Researcher: How does a nanobody grip a surface that mixes exposed aromatic rings with charged side chains? The target is a polymerase nucleotidyl transferase domain-containing protein from the Patescibacteria group.

Target: MGKIRTIKIIKKYAEKLKKEKFPFSSVYFFGSRVKGTNHKDSDIDVAVISSKFKNHFGKNSLKLWELRRDIDYRIEPHGFTEKDFANNADPFAYEIRKTGIKVA

Starting nanobody: EVQLQASGGGLVQPGGSLRLSCAASGITGRIIFMSWYRQAPGKQREVVATILHVGRTRYQDSVEGRFTISRDMAKNTVYLQMNSLKPEDTAVYFCNALVESPNVKEYWGQGTQVTVSS

Modeller: It has to cover the rings without burying unpaired charges. All structures and binding effects here are computed, not measured. Numbering is sequential along each chain, and every change is in the binder.

Researcher: True or false: R to I at position 30 with R to K at 56 costs predicted binding.

Modeller: True. Binder R30, in CDR1, pairs with target D43 and E76, while R56, in CDR2, hydrogen-bonds to target G79's backbone and lies against F80 and F92. Isoleucine cannot form salt bridges and lysine lacks arginine's flat tip, but the variant's placement is uncertain, and either change could be responsible.

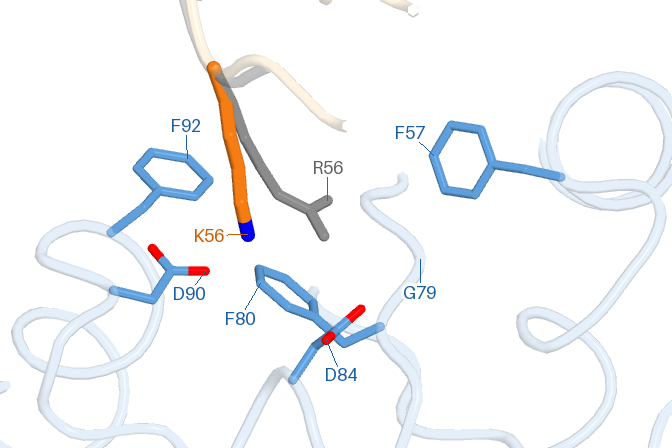
R to K at 56 laid onto the earlier pose near target G79, F80 and F92, with the old side chain gray, the new orange and target residues blue. In every panel, a dashed line is a polar contact in that particular model; some don't hold up in repeat predictions, and the text doesn't count them.

Researcher: L to F at 98 and P to L at 102, in CDR3: gain, loss or wash?

Modeller: A predicted wash. Phenylalanine meets target L62 just as leucine does. L102 only grazes target R69, and binder V104 loses target W65. The starting design remains the running best.

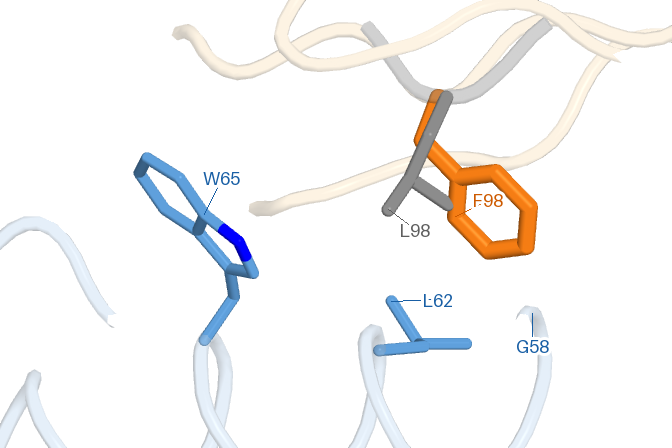
L to F at 98, with target G58, L62 and W65.

Researcher: How do I to E at 32 and E to W at 100 alter recognition?

Modeller: It is predicted to worsen sharply. Binder I32 rests on target W65, and E100 pairs with target R68. No reliable pose emerges, but putting a charge against a ring while removing a salt bridge is plausibly costly.

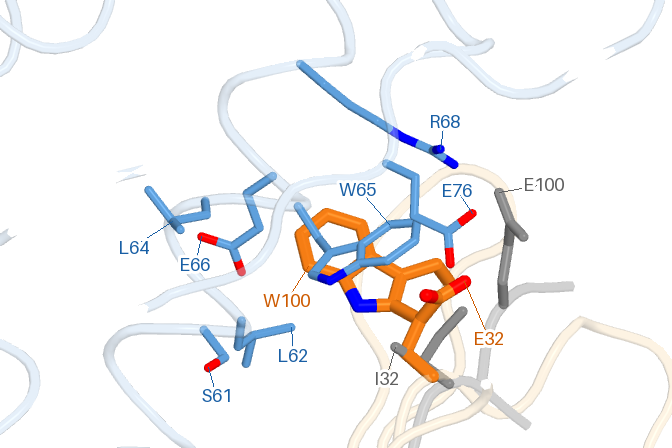
I to E at 32 and E to W at 100, laid onto the earlier pose near target W65 and R68.

Researcher: Which way does affinity move with L to V at 52?

Modeller: Predicted affinity stays put. Neither side chain at this CDR2 position touches the target consistently, so shortening it apparently sacrifices little.

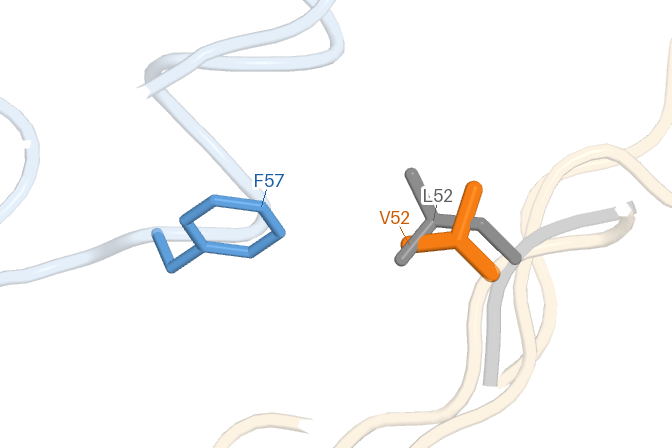
L to V at 52, with target F57.

Researcher: What do R to Y at 58 and L to Y at 98 do to affinity?

Modeller: They probably lower it, by the prediction. Binder R58 hydrogen-bonds to target F53's backbone, contacts F57 and pairs with D84. Tyrosine forfeits that charge, and at 98 brings a hydroxyl toward greasy target L62. The pose is too uncertain to apportion blame.

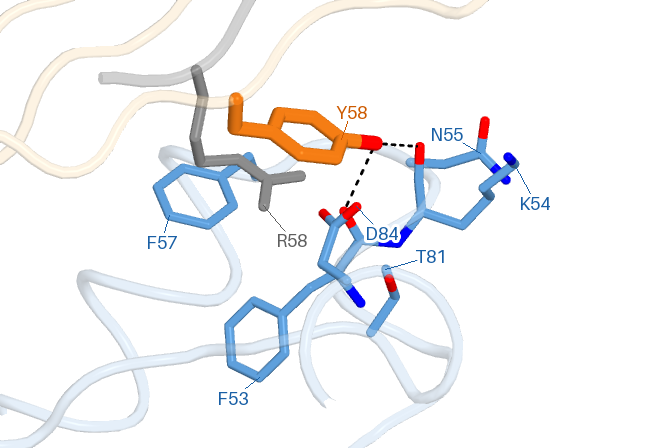
R to Y at 58, with target F53, F57 and D84.

Researcher: Do R to V at 30 and I to L at 32 make a weaker binder?

Modeller: Yes, weaker in the prediction, with no dependable pose. Leucine keeps position 32 hydrophobic, whereas valine cannot pair with target D43 and E76. That makes position 30 the likelier cause, though it is not isolated.

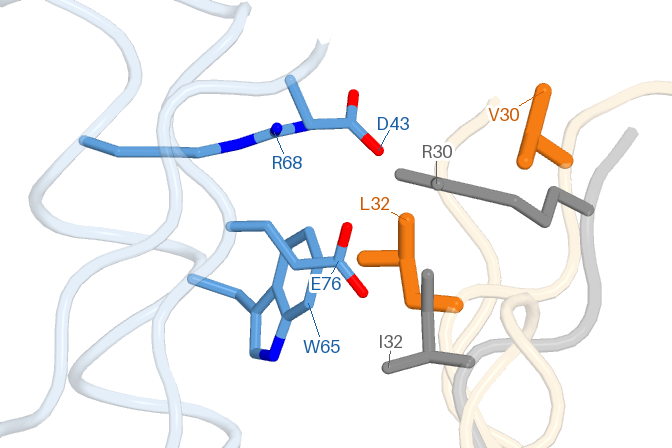
R to V at 30 and I to L at 32, with target D43, W65 and E76.

Researcher: True or false: L to I at 52 costs binding.

Modeller: False; predicted binding is retained. Isoleucine reaches target F57, but binder R30 loses target D43 and binder V54 loses target H78, perhaps cancelling the benefit.

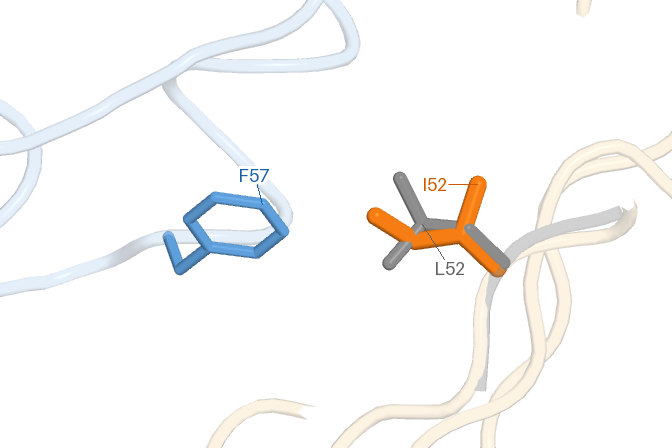
L to I at 52, with target F57.

Researcher: Gain, loss or wash for F to T at 33 with R to F at 58?

Modeller: A predicted loss. Binder F33 covers target G58 and S61, and threonine offers less surface. Phenylalanine at 58 cannot reproduce arginine's polar bonds. Without a trustworthy pose, both explanations are inferences.

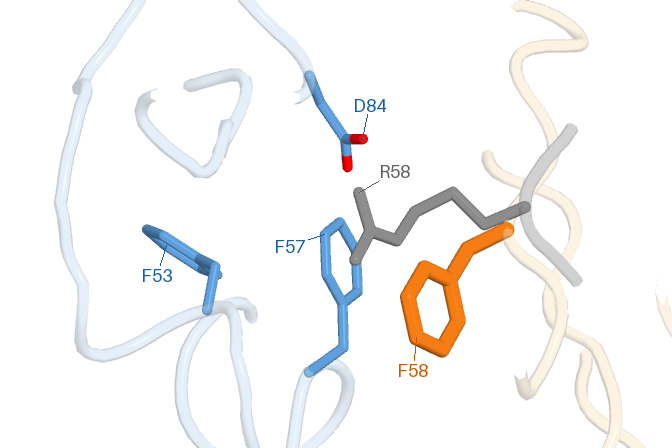
R to F at 58, with target F53, F57 and D84.

Researcher: How does V to F at 54 affect recognition?

Modeller: Modelled recognition is essentially unchanged. Valine touches target H78 and F92, while the ring keeps only H78, and binder R30 loses target D43. Extra bulk seems to buy nothing.

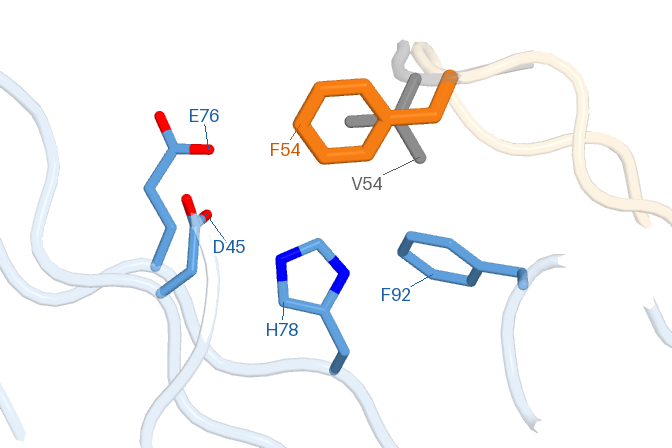
V to F at 54, with target H78 and F92.

Researcher: Where does affinity go with R to M at 56?

Modeller: Nowhere much, in the prediction. Methionine keeps target F92 but gives up G79 and F80. The binder shifts, and its R58 takes over both, which may offset contacts lost elsewhere. The start is still the running best.

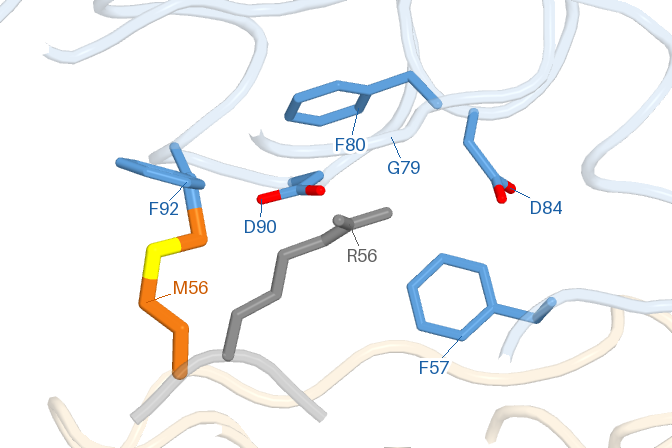
R to M at 56, with target G79, F80 and F92.

Researcher: How does L to F at 52 change affinity?

Modeller: It raises predicted affinity, and becomes the running best. Phenylalanine reaches target F57, although binder H53's hydrogen bond to target E76 disappears, along with some packing. Isoleucine also reaches F57 without a gain, so the broad aromatic face may be what matters.

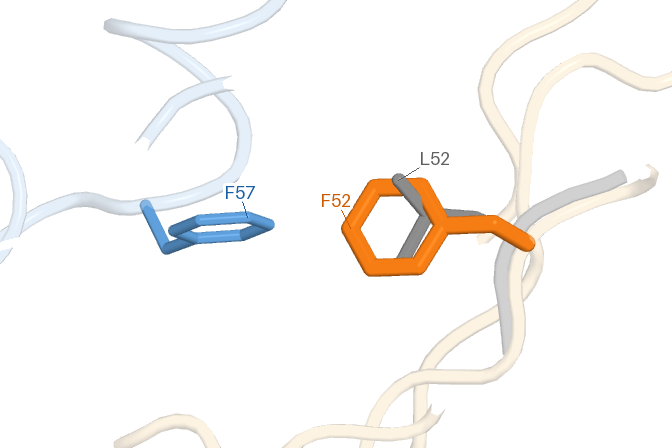
L to F at 52, with target F57.

Researcher: Do R to S at 56 and L to M at 98 weaken the binder?

Modeller: Yes, it is predicted to be far weaker, and its placement is unclear. Serine is probably too short to span target G79, F80 and F92 as arginine does. Flexible methionine may also fit target S61 and L62 less well than leucine.

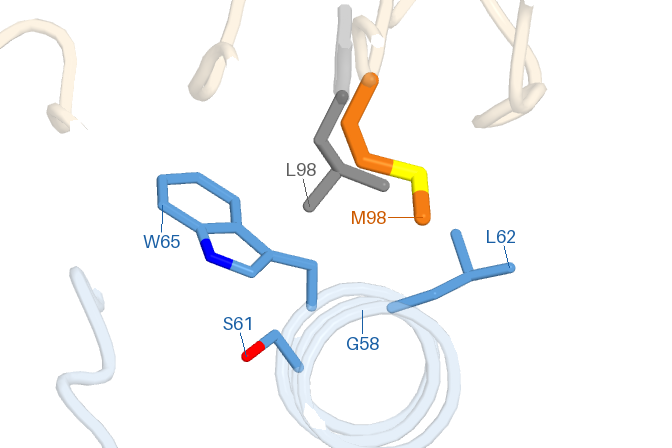
L to M at 98, with target S61, L62 and W65.

Researcher: True or false: I to L at 32 with V to R at 54 sacrifices binding.

Modeller: False; predicted binding improves, and both changes carry forward. Position 32 stays on target W65. Position 54 leaves target F92 to pair with D43 and hydrogen-bond to D41's backbone, so positive charge seems to suit this acidic loop. The pose also shifts, moving binder F52 from target F57 to H78 and bringing binder V47 onto F57, so neither change earns sole credit.

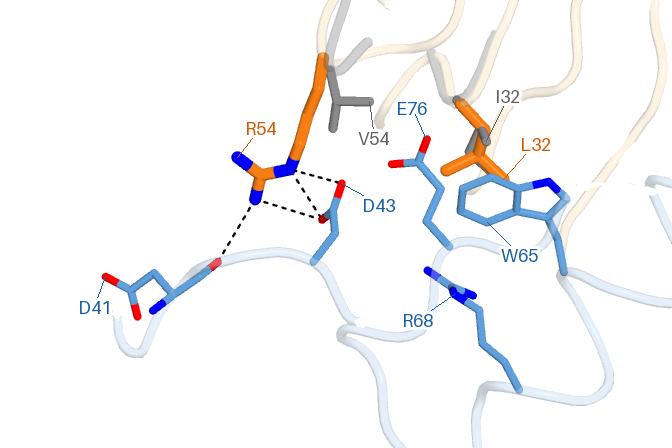
V to R at 54 and I to L at 32, with the old binder laid onto the new pose near target D41, D43 and W65.

Researcher: F to Y at 33 and H to K at 53: gain, loss or wash?

Modeller: A predicted gain, giving a new running best. Both positions keep touching target W65. Tyrosine turns simple contact with target S61 into a hydrogen bond, and lysine, more reliably charged than histidine, adds a salt bridge to target D43. Either or both may help.

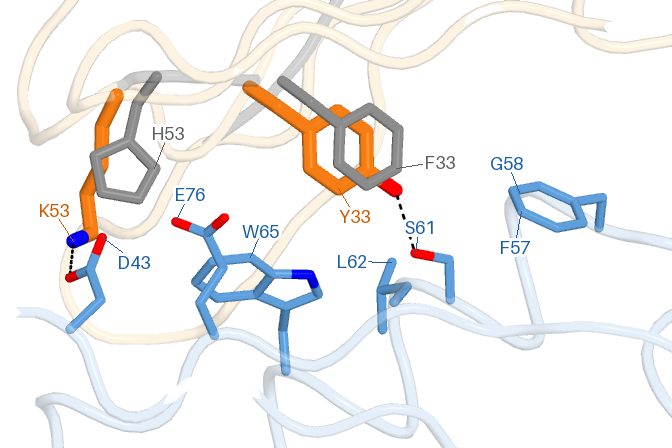
F to Y at 33 and H to K at 53, with target D43, S61 and W65.

Researcher: How do R to K at 56 and L to I at 98 alter recognition?

Modeller: Predicted recognition worsens. Binder R56 now pairs with target D45 and E76 and touches F92; lysine pairs with D43 and D45 but loses the ring. Binder L98 covers target L62 and W65, whereas isoleucine merely brushes L62. Shape seems to matter even when charge and hydrophobicity are conserved.

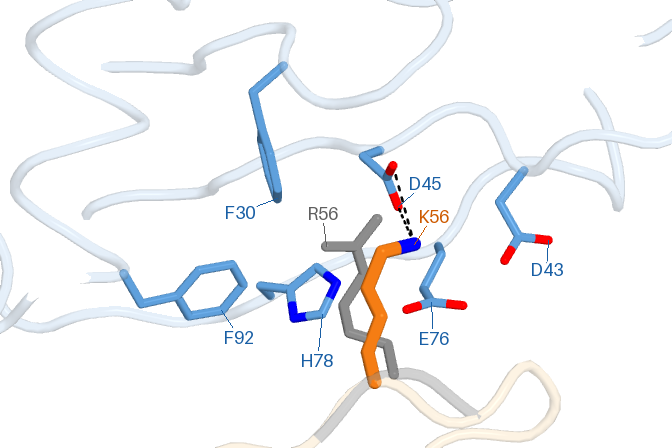
R to K at 56, with target D43, D45, E76 and F92.

Researcher: Which way does affinity move with K to R at 53 and R to N at 58?

Modeller: Steeply downward, in the prediction. Position 53 keeps target D43 and adds E76 but leaves W65. Binder R58 holds target G79, F80 and F92, while short asparagine only skims F57 and D84. The pose shifts, and binder Y33 loses its hydrogen bond to target S61. Lost reach at 58 is a plausible, unisolated cause.

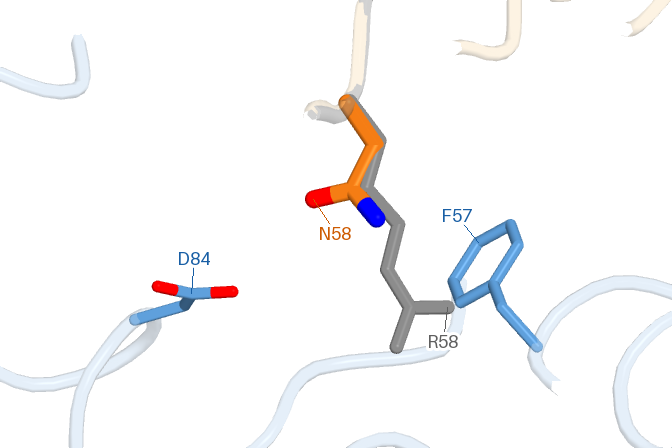
R to N at 58, with the old binder laid onto the new pose near target F57 and D84.

Researcher: Which design is best overall?

Modeller: The one carrying L32, Y33, F52, K53 and R54. Its predicted binding is far better than the start's, with a confidently modelled interface.

Final nanobody: EVQLQASGGGLVQPGGSLRLSCAASGITGRILYMSWYRQAPGKQREVVATIFKRGRTRYQDSVEGRFTISRDMAKNTVYLQMNSLKPEDTAVYFCNALVESPNVKEYWGQGTQVTVSS

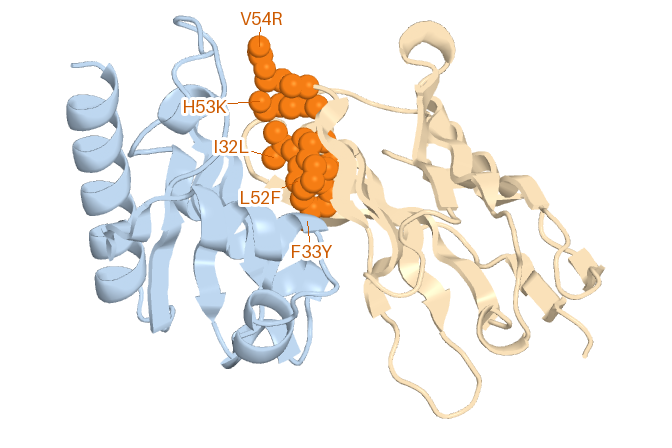
The final complex, target pale blue and binder pale orange, with side chains that differ from the start as orange spheres.

Researcher: What does this target want from a binder?

Modeller: The predictions favor hydrophobic cover for target W65 and L62: binder L32, Y33 and F52 meet the tryptophan, and L98 and V104 meet both. The ring at 52 is the only gain isolated by a single change, and a hydroxyl at 33 suits target S61.

They also favor positive binder side chains at 53, 54 and 56 facing target D43, D45 and E76, an acid at 100 facing target R68 and R69, and a long arginine at 58 reaching target G79, F80 and F92.

On the evidence of paired changes, avoid charge at 32, short side chains at 33, 56 or 58, lysine at 56, and losing the charge at 58 or 100. Hydrophobic replacements for binder R30 also fare poorly in the starting pose, though it makes no steady contact in the final one.